Client: A tryptophan sits on one strand of the site I want to bind, on a DUF6911 family protein from Pseudomonadota.

The target sequence is: MKFLLSWVIEDKGGHTYSFNWDFLKNLLINLKNSRGSITLSIIDRETGITSLQTQAENNNYLLTLEDETEDEIDIKSYFNELGEQGQIEILGDYWDKRQVTNDYSMILDMFSQYYLTGDINRDYIK

My starting minibinder, of 69 residues, is: MRPLTQREQIALISLNRIVQRLIVEDPDVDEDDVVTLVRDYLASRGVTDPDVVAYIVAKMLEFFRLRKQ

In silico complex, binder last:
Amino acid sequence: MKFLLSWVIEDKGGHTYSFNWDFLKNLLINLKNSRGSITLSIIDRETGITSLQTQAENNNYLLTLEDETEDEIDIKSYFNELGEQGQIEILGDYWDKRQVTNDYSMILDMFSQYYLTGDINRDYIK
Amino acid sequence: MRPLTQREQIALISLNRIVQRLIVEDPDVDEDDVVTLVRDYLASRGVTDPDVVAYIVAKMLEFFRLRKQ
């Protein structure tokens, strides 16, 4: 698998094709008390999850993925059907609170799974 | 900005990924290229509210500026 890692944290952005887990983990740690986004993509893949992204502000996290089939590209998101209804602002946009989690450990775990295997547990992905 | 519709949210998420890829693949890309791409993509996805289009264009330009060295 060939990865592209892209980020914007506060007022700084970057990308790299060459990184290890510790580098990615440190970006996720830096996002924890900050605002921005981290995107991990598998760029030599034609089907399956081609990218995983988190967008964050004030320890509220969105998690989205791009799922490609032969016929379509589908955007899927973390969604807790049992969560509180309402809206919350993240990075200037309003989102359904059920799309948003404050569980940093889950976000870290999803990026770890994707980095190691190219897939994630989809129990809460819609 | 009002809450985006689901179609508008999906388009925004997709554009963020498309613009990231464009920045990486074409070091000569400029802001006019980004605006043209964003407007064309939004039209193709049925995102036509002028206030939303202007908002998403501005947001993608801000992202572009932070990502270009």

Consultant: That is target Trp95, which the binder's first helix covers while its third helix reaches target Asp93 and Val8. All structures and outcomes here are computed, not measured. Each candidate is made from, and compared with, the best design so far, the incumbent.

Client: Does p.Arg17Tyr, in helix 1, undermine what the starting binder does well?

Consultant: No, it is predicted to keep pace, and the start remains the incumbent. Arginine hydrogen-bonds to target Ser51 and Thr64. Tyrosine keeps the Thr64 link and spreads onto target Thr39, Leu65 and Ile75, perhaps offsetting hydrogen bonds lost by binder Asn16 and Gln20.

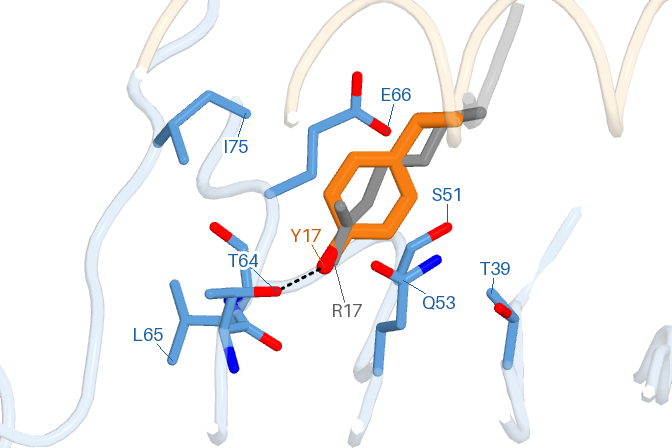
Substitution p.Arg17Tyr, with the old side chain gray, the new one orange, and target residues including Ser51, Thr64 and Leu65 blue. These views use one predicted model apiece and draw its polar contacts as dashes; the text counts only contacts that most of the models share.

Client: How does p.Leu4Glu, in the opening loop, fare together with p.Arg17Gln?

Consultant: Far worse in the predictions, with no reliable placement on the target. Binder Leu4 only grazes target Asp93. Glutamate might repel that acid, or glutamine might miss arginine's partners, but neither substitution can be singled out.

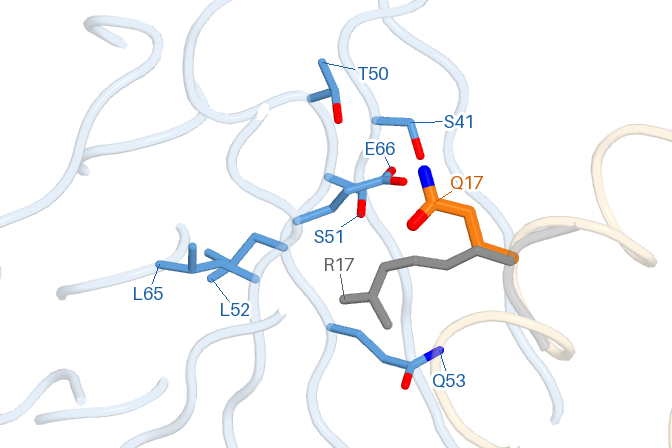
Substitution p.Arg17Gln, overlaid on the earlier design's pose, with target Ser51, Gln53 and Glu66.

Client: Which should bind more tightly, p.Phe63Arg in helix 3 or the incumbent?

Consultant: The candidate, by a large predicted margin, so it becomes the incumbent. Phenylalanine simply rests against target Val8. Arginine preserves that contact and adds a hydrogen bond to target Gln55, suggesting that this spot suits a long side chain with a polar tip.

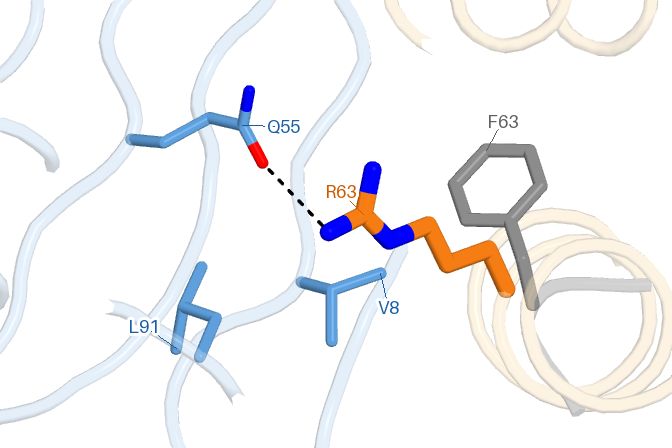
Substitution p.Phe63Arg with target Val8, Gln55 and Leu91.

Client: Does p.Pro3Leu, in the opening loop, undermine the new incumbent?

Consultant: Yes, it is predicted to be far worse. Both residues touch target Gln87 and Tyr94, and leucine adds Trp95, yet helix 1 loses hydrogen bonds to target Gln53, Thr39 and Leu4. Proline's rigidity may matter more than the extra contact.

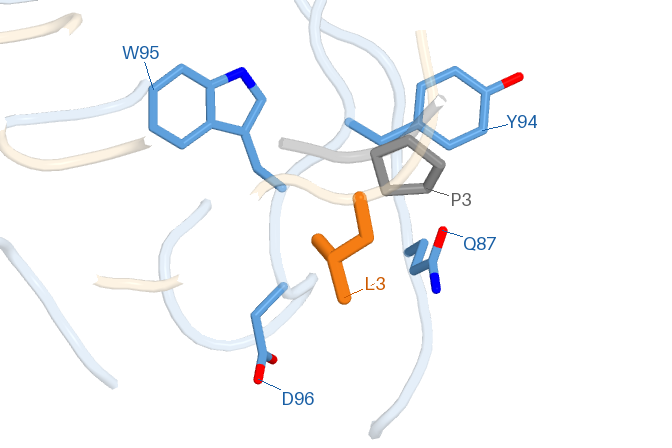
Substitution p.Pro3Leu with target Gln87, Tyr94 and Trp95.

Client: How does p.Gln20Asn, in helix 1, fare?

Consultant: Far worse, as modelled. The incumbent's glutamine hydrogen-bonds to target Ser6 and Ser41 and the backbones of Leu4 and Thr39. Asparagine only touches Ser6 and bonds to Thr39. Being a carbon shorter, it probably cannot span that network.

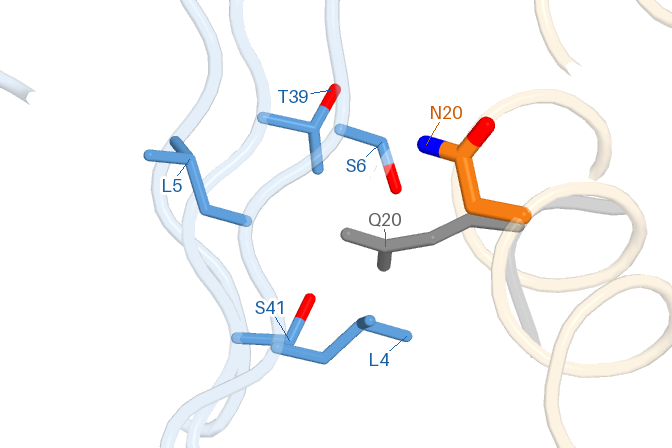
Substitution p.Gln20Asn with target Leu4, Ser6, Thr39 and Ser41.

Client: Which binds more tightly, p.Leu66Ile in helix 3 or the incumbent?

Consultant: Neither; their predicted binding looks equivalent, so leucine stays. Both lie against target Val8 and Asp11, and isoleucine also reaches Lys12. This patch seems to accept either hydrophobic shape.

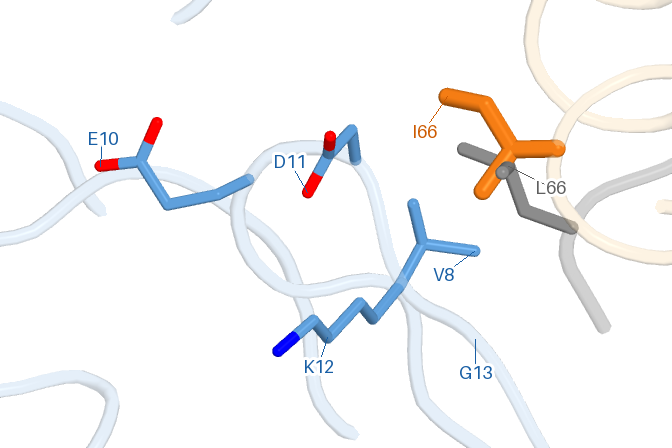
Substitution p.Leu66Ile with target Val8, Asp11 and Lys12.

Client: Does p.Lys59Arg, also in helix 3, set the incumbent back?

Consultant: Yes, the computed result is far worse, and no dependable bound arrangement emerges. Lysine forms a salt bridge with target Asp93 and a hydrogen bond to the Leu91 backbone. Arginine keeps the charge, so its bulkier tip may be the difficulty.

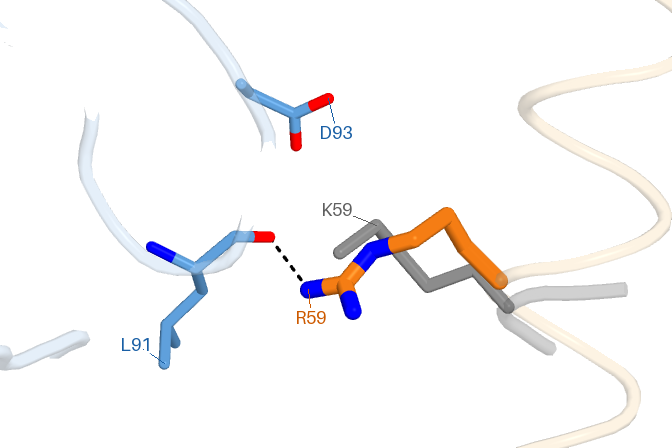
Substitution p.Lys59Arg with target Leu91 and Asp93.

Client: How does p.Ile13Val, in helix 1, compare?

Consultant: It is predicted to fare far worse. Isoleucine nestles against target Thr64, Ile75 and Trp95, while its backbone hydrogen-bonds to Gln53. Valine retains only Thr64. In this setting, losing a methyl group appears to loosen the helix's seating.

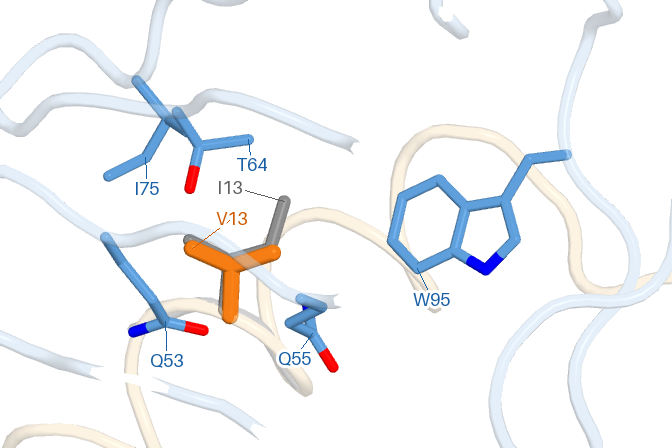
Substitution p.Ile13Val with target Gln53, Thr64, Ile75 and Trp95.

Client: Between p.Arg17Leu and the incumbent, which holds the target more tightly?

Consultant: The incumbent, by a wide computed margin. Its arginine now makes a salt bridge with target Glu66. Leucine still touches Ser51 and Glu66 but offers them no polar partner, and a new bridge from binder Arg21 to Glu66 apparently cannot compensate.

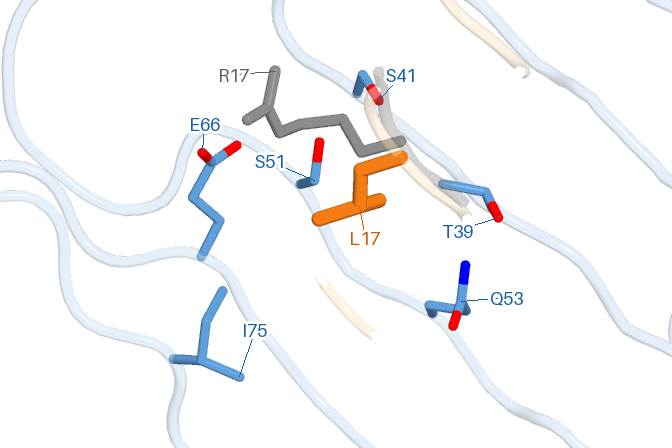
Substitution p.Arg17Leu with target Ser51, Gln53 and Glu66.

Client: Does p.Arg17Met undermine the incumbent?

Consultant: Yes, it is predicted to be worse, though less severely than leucine. Methionine meets target Ser51, Gln53 and Leu65, and the Glu66 bridge again passes to binder Arg21. Since tyrosine keeps pace in the starting design, reach and hydrogen bonding may matter here more than charge itself.

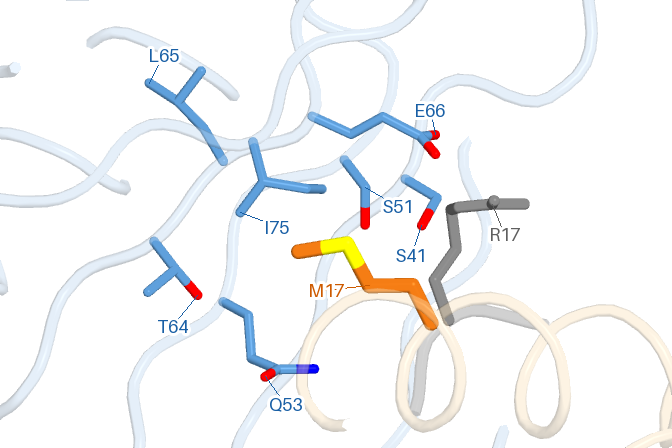
Substitution p.Arg17Met with target Ser51, Gln53, Leu65 and Glu66.

Client: How does p.Gln9Lys, early in helix 1, fare?

Consultant: Far worse, by prediction. Like glutamine, lysine bonds to the target's Tyr94 backbone and leans on Trp95, so its own contacts do not explain the drop. Elsewhere, binder Pro3 leaves Tyr94, and hydrogen bonds to target Gln53 and Thr39 disappear.

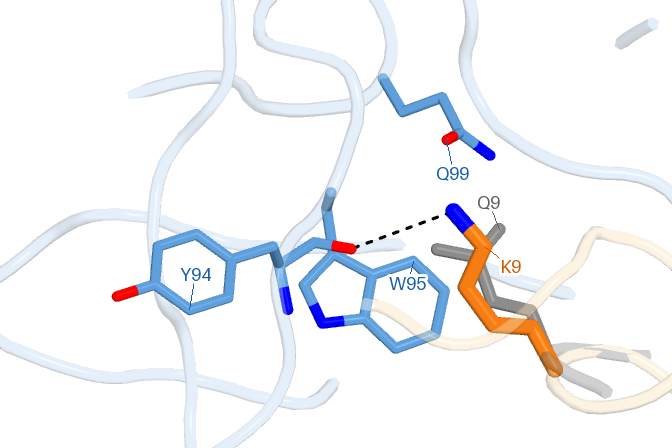
Substitution p.Gln9Lys with target Tyr94, Trp95 and Gln99.

Client: Which binds more tightly, the incumbent or a candidate combining p.Ile13Val with p.Tyr55His in helix 3?

Consultant: The candidate is expected to, and both substitutions carry forward. Valine gives up target Trp95 but this time keeps Thr64, Ile75 and the Gln53 bond. Histidine retains tyrosine's hydrogen bond to target Asp93 and drops the one to the Gly92 backbone. Because valine alone fares far worse, histidine seems to help in its company, perhaps by letting the helices settle differently. Its effect without valine is unknown.

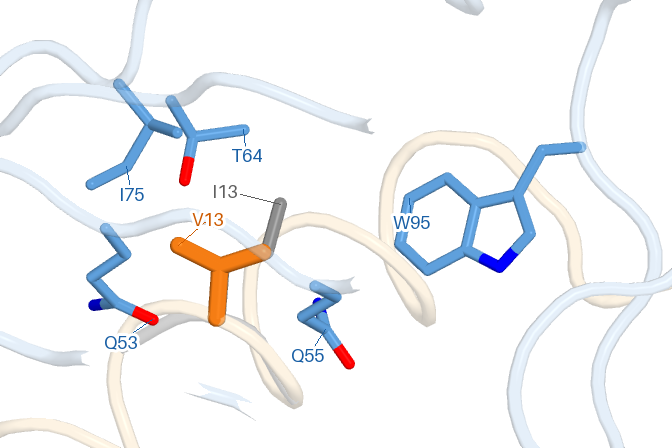
Substitution p.Ile13Val in the paired candidate, with target Gln53, Thr64, Ile75 and Trp95.

Client: Does p.Val24Ala, late in helix 1, undermine that design?

Consultant: No, it holds level in the predictions, and valine stays. Alanine still reaches target Leu4, His15 and Tyr17. Binder Gln20 loses its hold on that leucine while Arg21 gains contact with it, so a smaller side chain seems tolerable here.

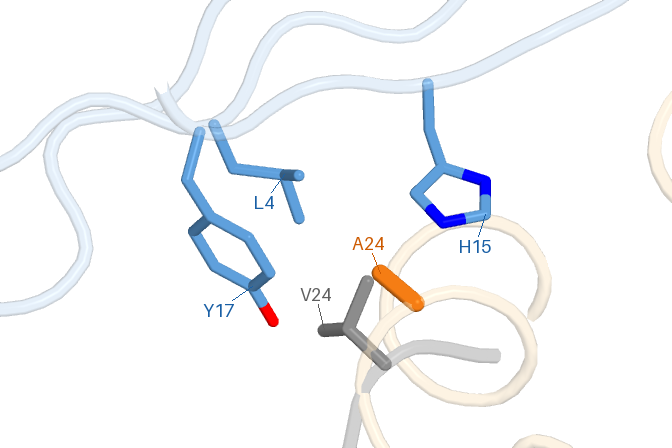
Substitution p.Val24Ala with target Leu4, His15 and Tyr17.

Client: How does p.Arg67Leu, near the end of helix 3, fare?

Consultant: Better, as modelled, and it becomes the incumbent. Leucine keeps arginine's contacts with target Ser6 and Val8 while giving up Trp7 and His15. Binder Arg63 leaves target Val8 and Gln55 to hydrogen-bond with Ser6 and Thr39, and binder Gln69 bonds to the target's Asp11 backbone. A compact hydrophobic residue may suit Val8 while making room for Arg63.

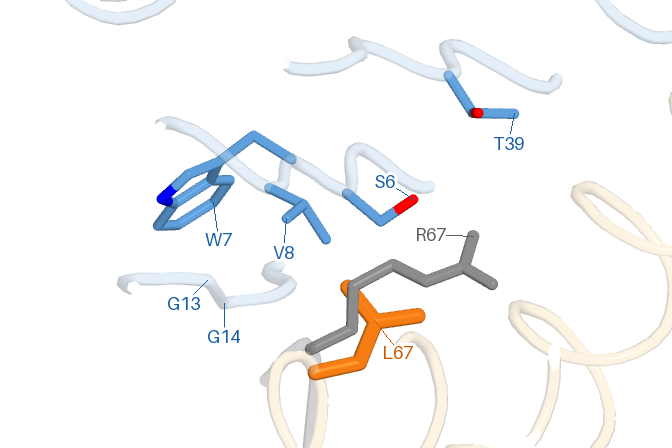
Substitution p.Arg67Leu with target Ser6, Trp7, Val8 and Thr39.

Client: Which is the tighter binder, p.Arg7Lys in helix 1 or the incumbent?

Consultant: Neither; they are predicted to be about equal, so arginine stays. Neither residue makes lasting contact with the target, which probably explains the indifference.

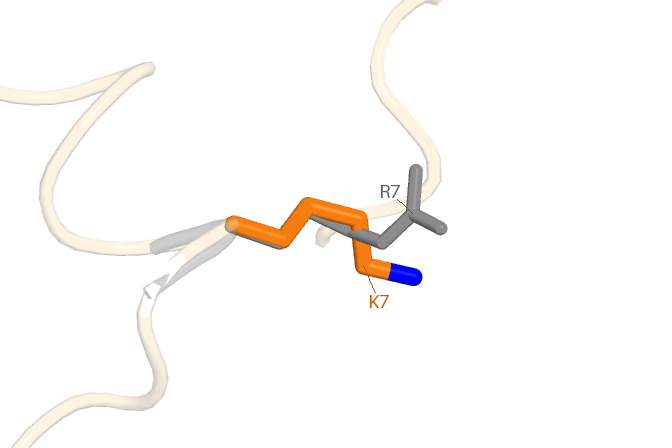
Substitution p.Arg7Lys, with no target residue close enough to be drawn.

Client: Does p.Gln9Leu undermine the incumbent?

Consultant: No, it is predicted to keep pace, and glutamine stays. Leucine loses the hydrogen bond to target Tyr94 but still covers Trp95, while binder Pro3 slips off target Gln87. That bond therefore looks dispensable, and lysine's trouble in the earlier design may come from its charge.

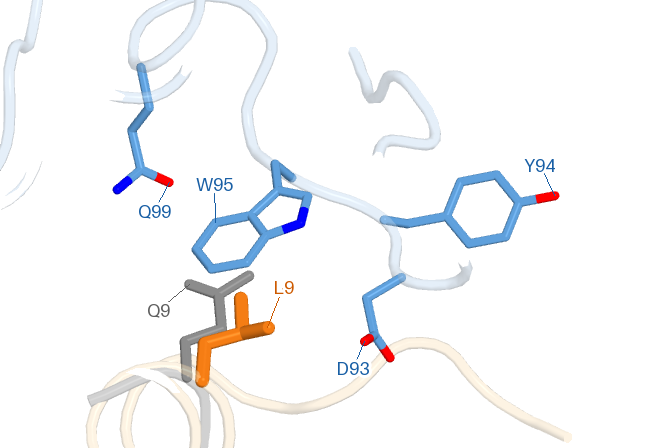
Substitution p.Gln9Leu with target Tyr94, Trp95 and Gln99.

Client: Which design is best overall?

Consultant: The one carrying p.Ile13Val, p.Tyr55His, p.Phe63Arg and p.Arg67Leu. It is predicted to be far better than the start, with a confidently modelled interface.

Its sequence is: MRPLTQREQIALVSLNRIVQRLIVEDPDVDEDDVVTLVRDYLASRGVTDPDVVAHIVAKMLERFRLLKQ

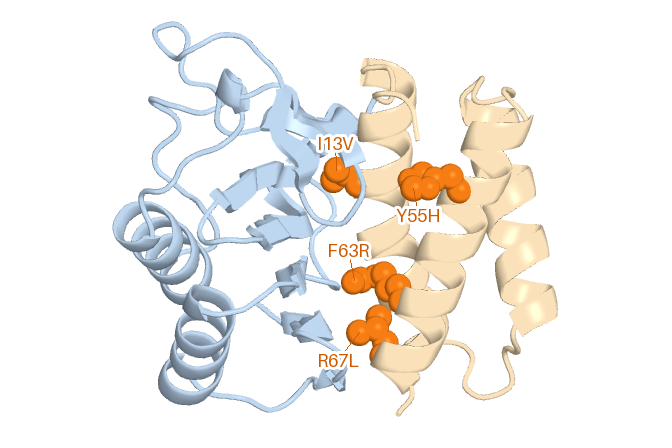
The whole final complex, with the target pale blue, the binder pale orange, and side chains that differ from the start as orange spheres.

Client: What does this target want from a binder?

Consultant: The predictions favor long polar side chains reaching across its strands: binder Gln20 into the serine and threonine network, Arg17 toward target Glu66, and Arg63 toward target Ser6 and Thr39. They also favor binder Lys59 at target Asp93, binder Pro3 beside target Tyr94, and the binder's His55 and Val13 as a pair. Against target Val8, they favor compact hydrophobic residues at binder positions 66 and 67.

They argue against shortening Gln20, putting leucine or methionine at 17, leucine at 3, lysine at 9 or arginine at 59, and against introducing Val13 alone. Binder positions 7, 9, 24 and 66 look more forgiving, accepting lysine, leucine, alanine and isoleucine respectively, with no clear predicted gain.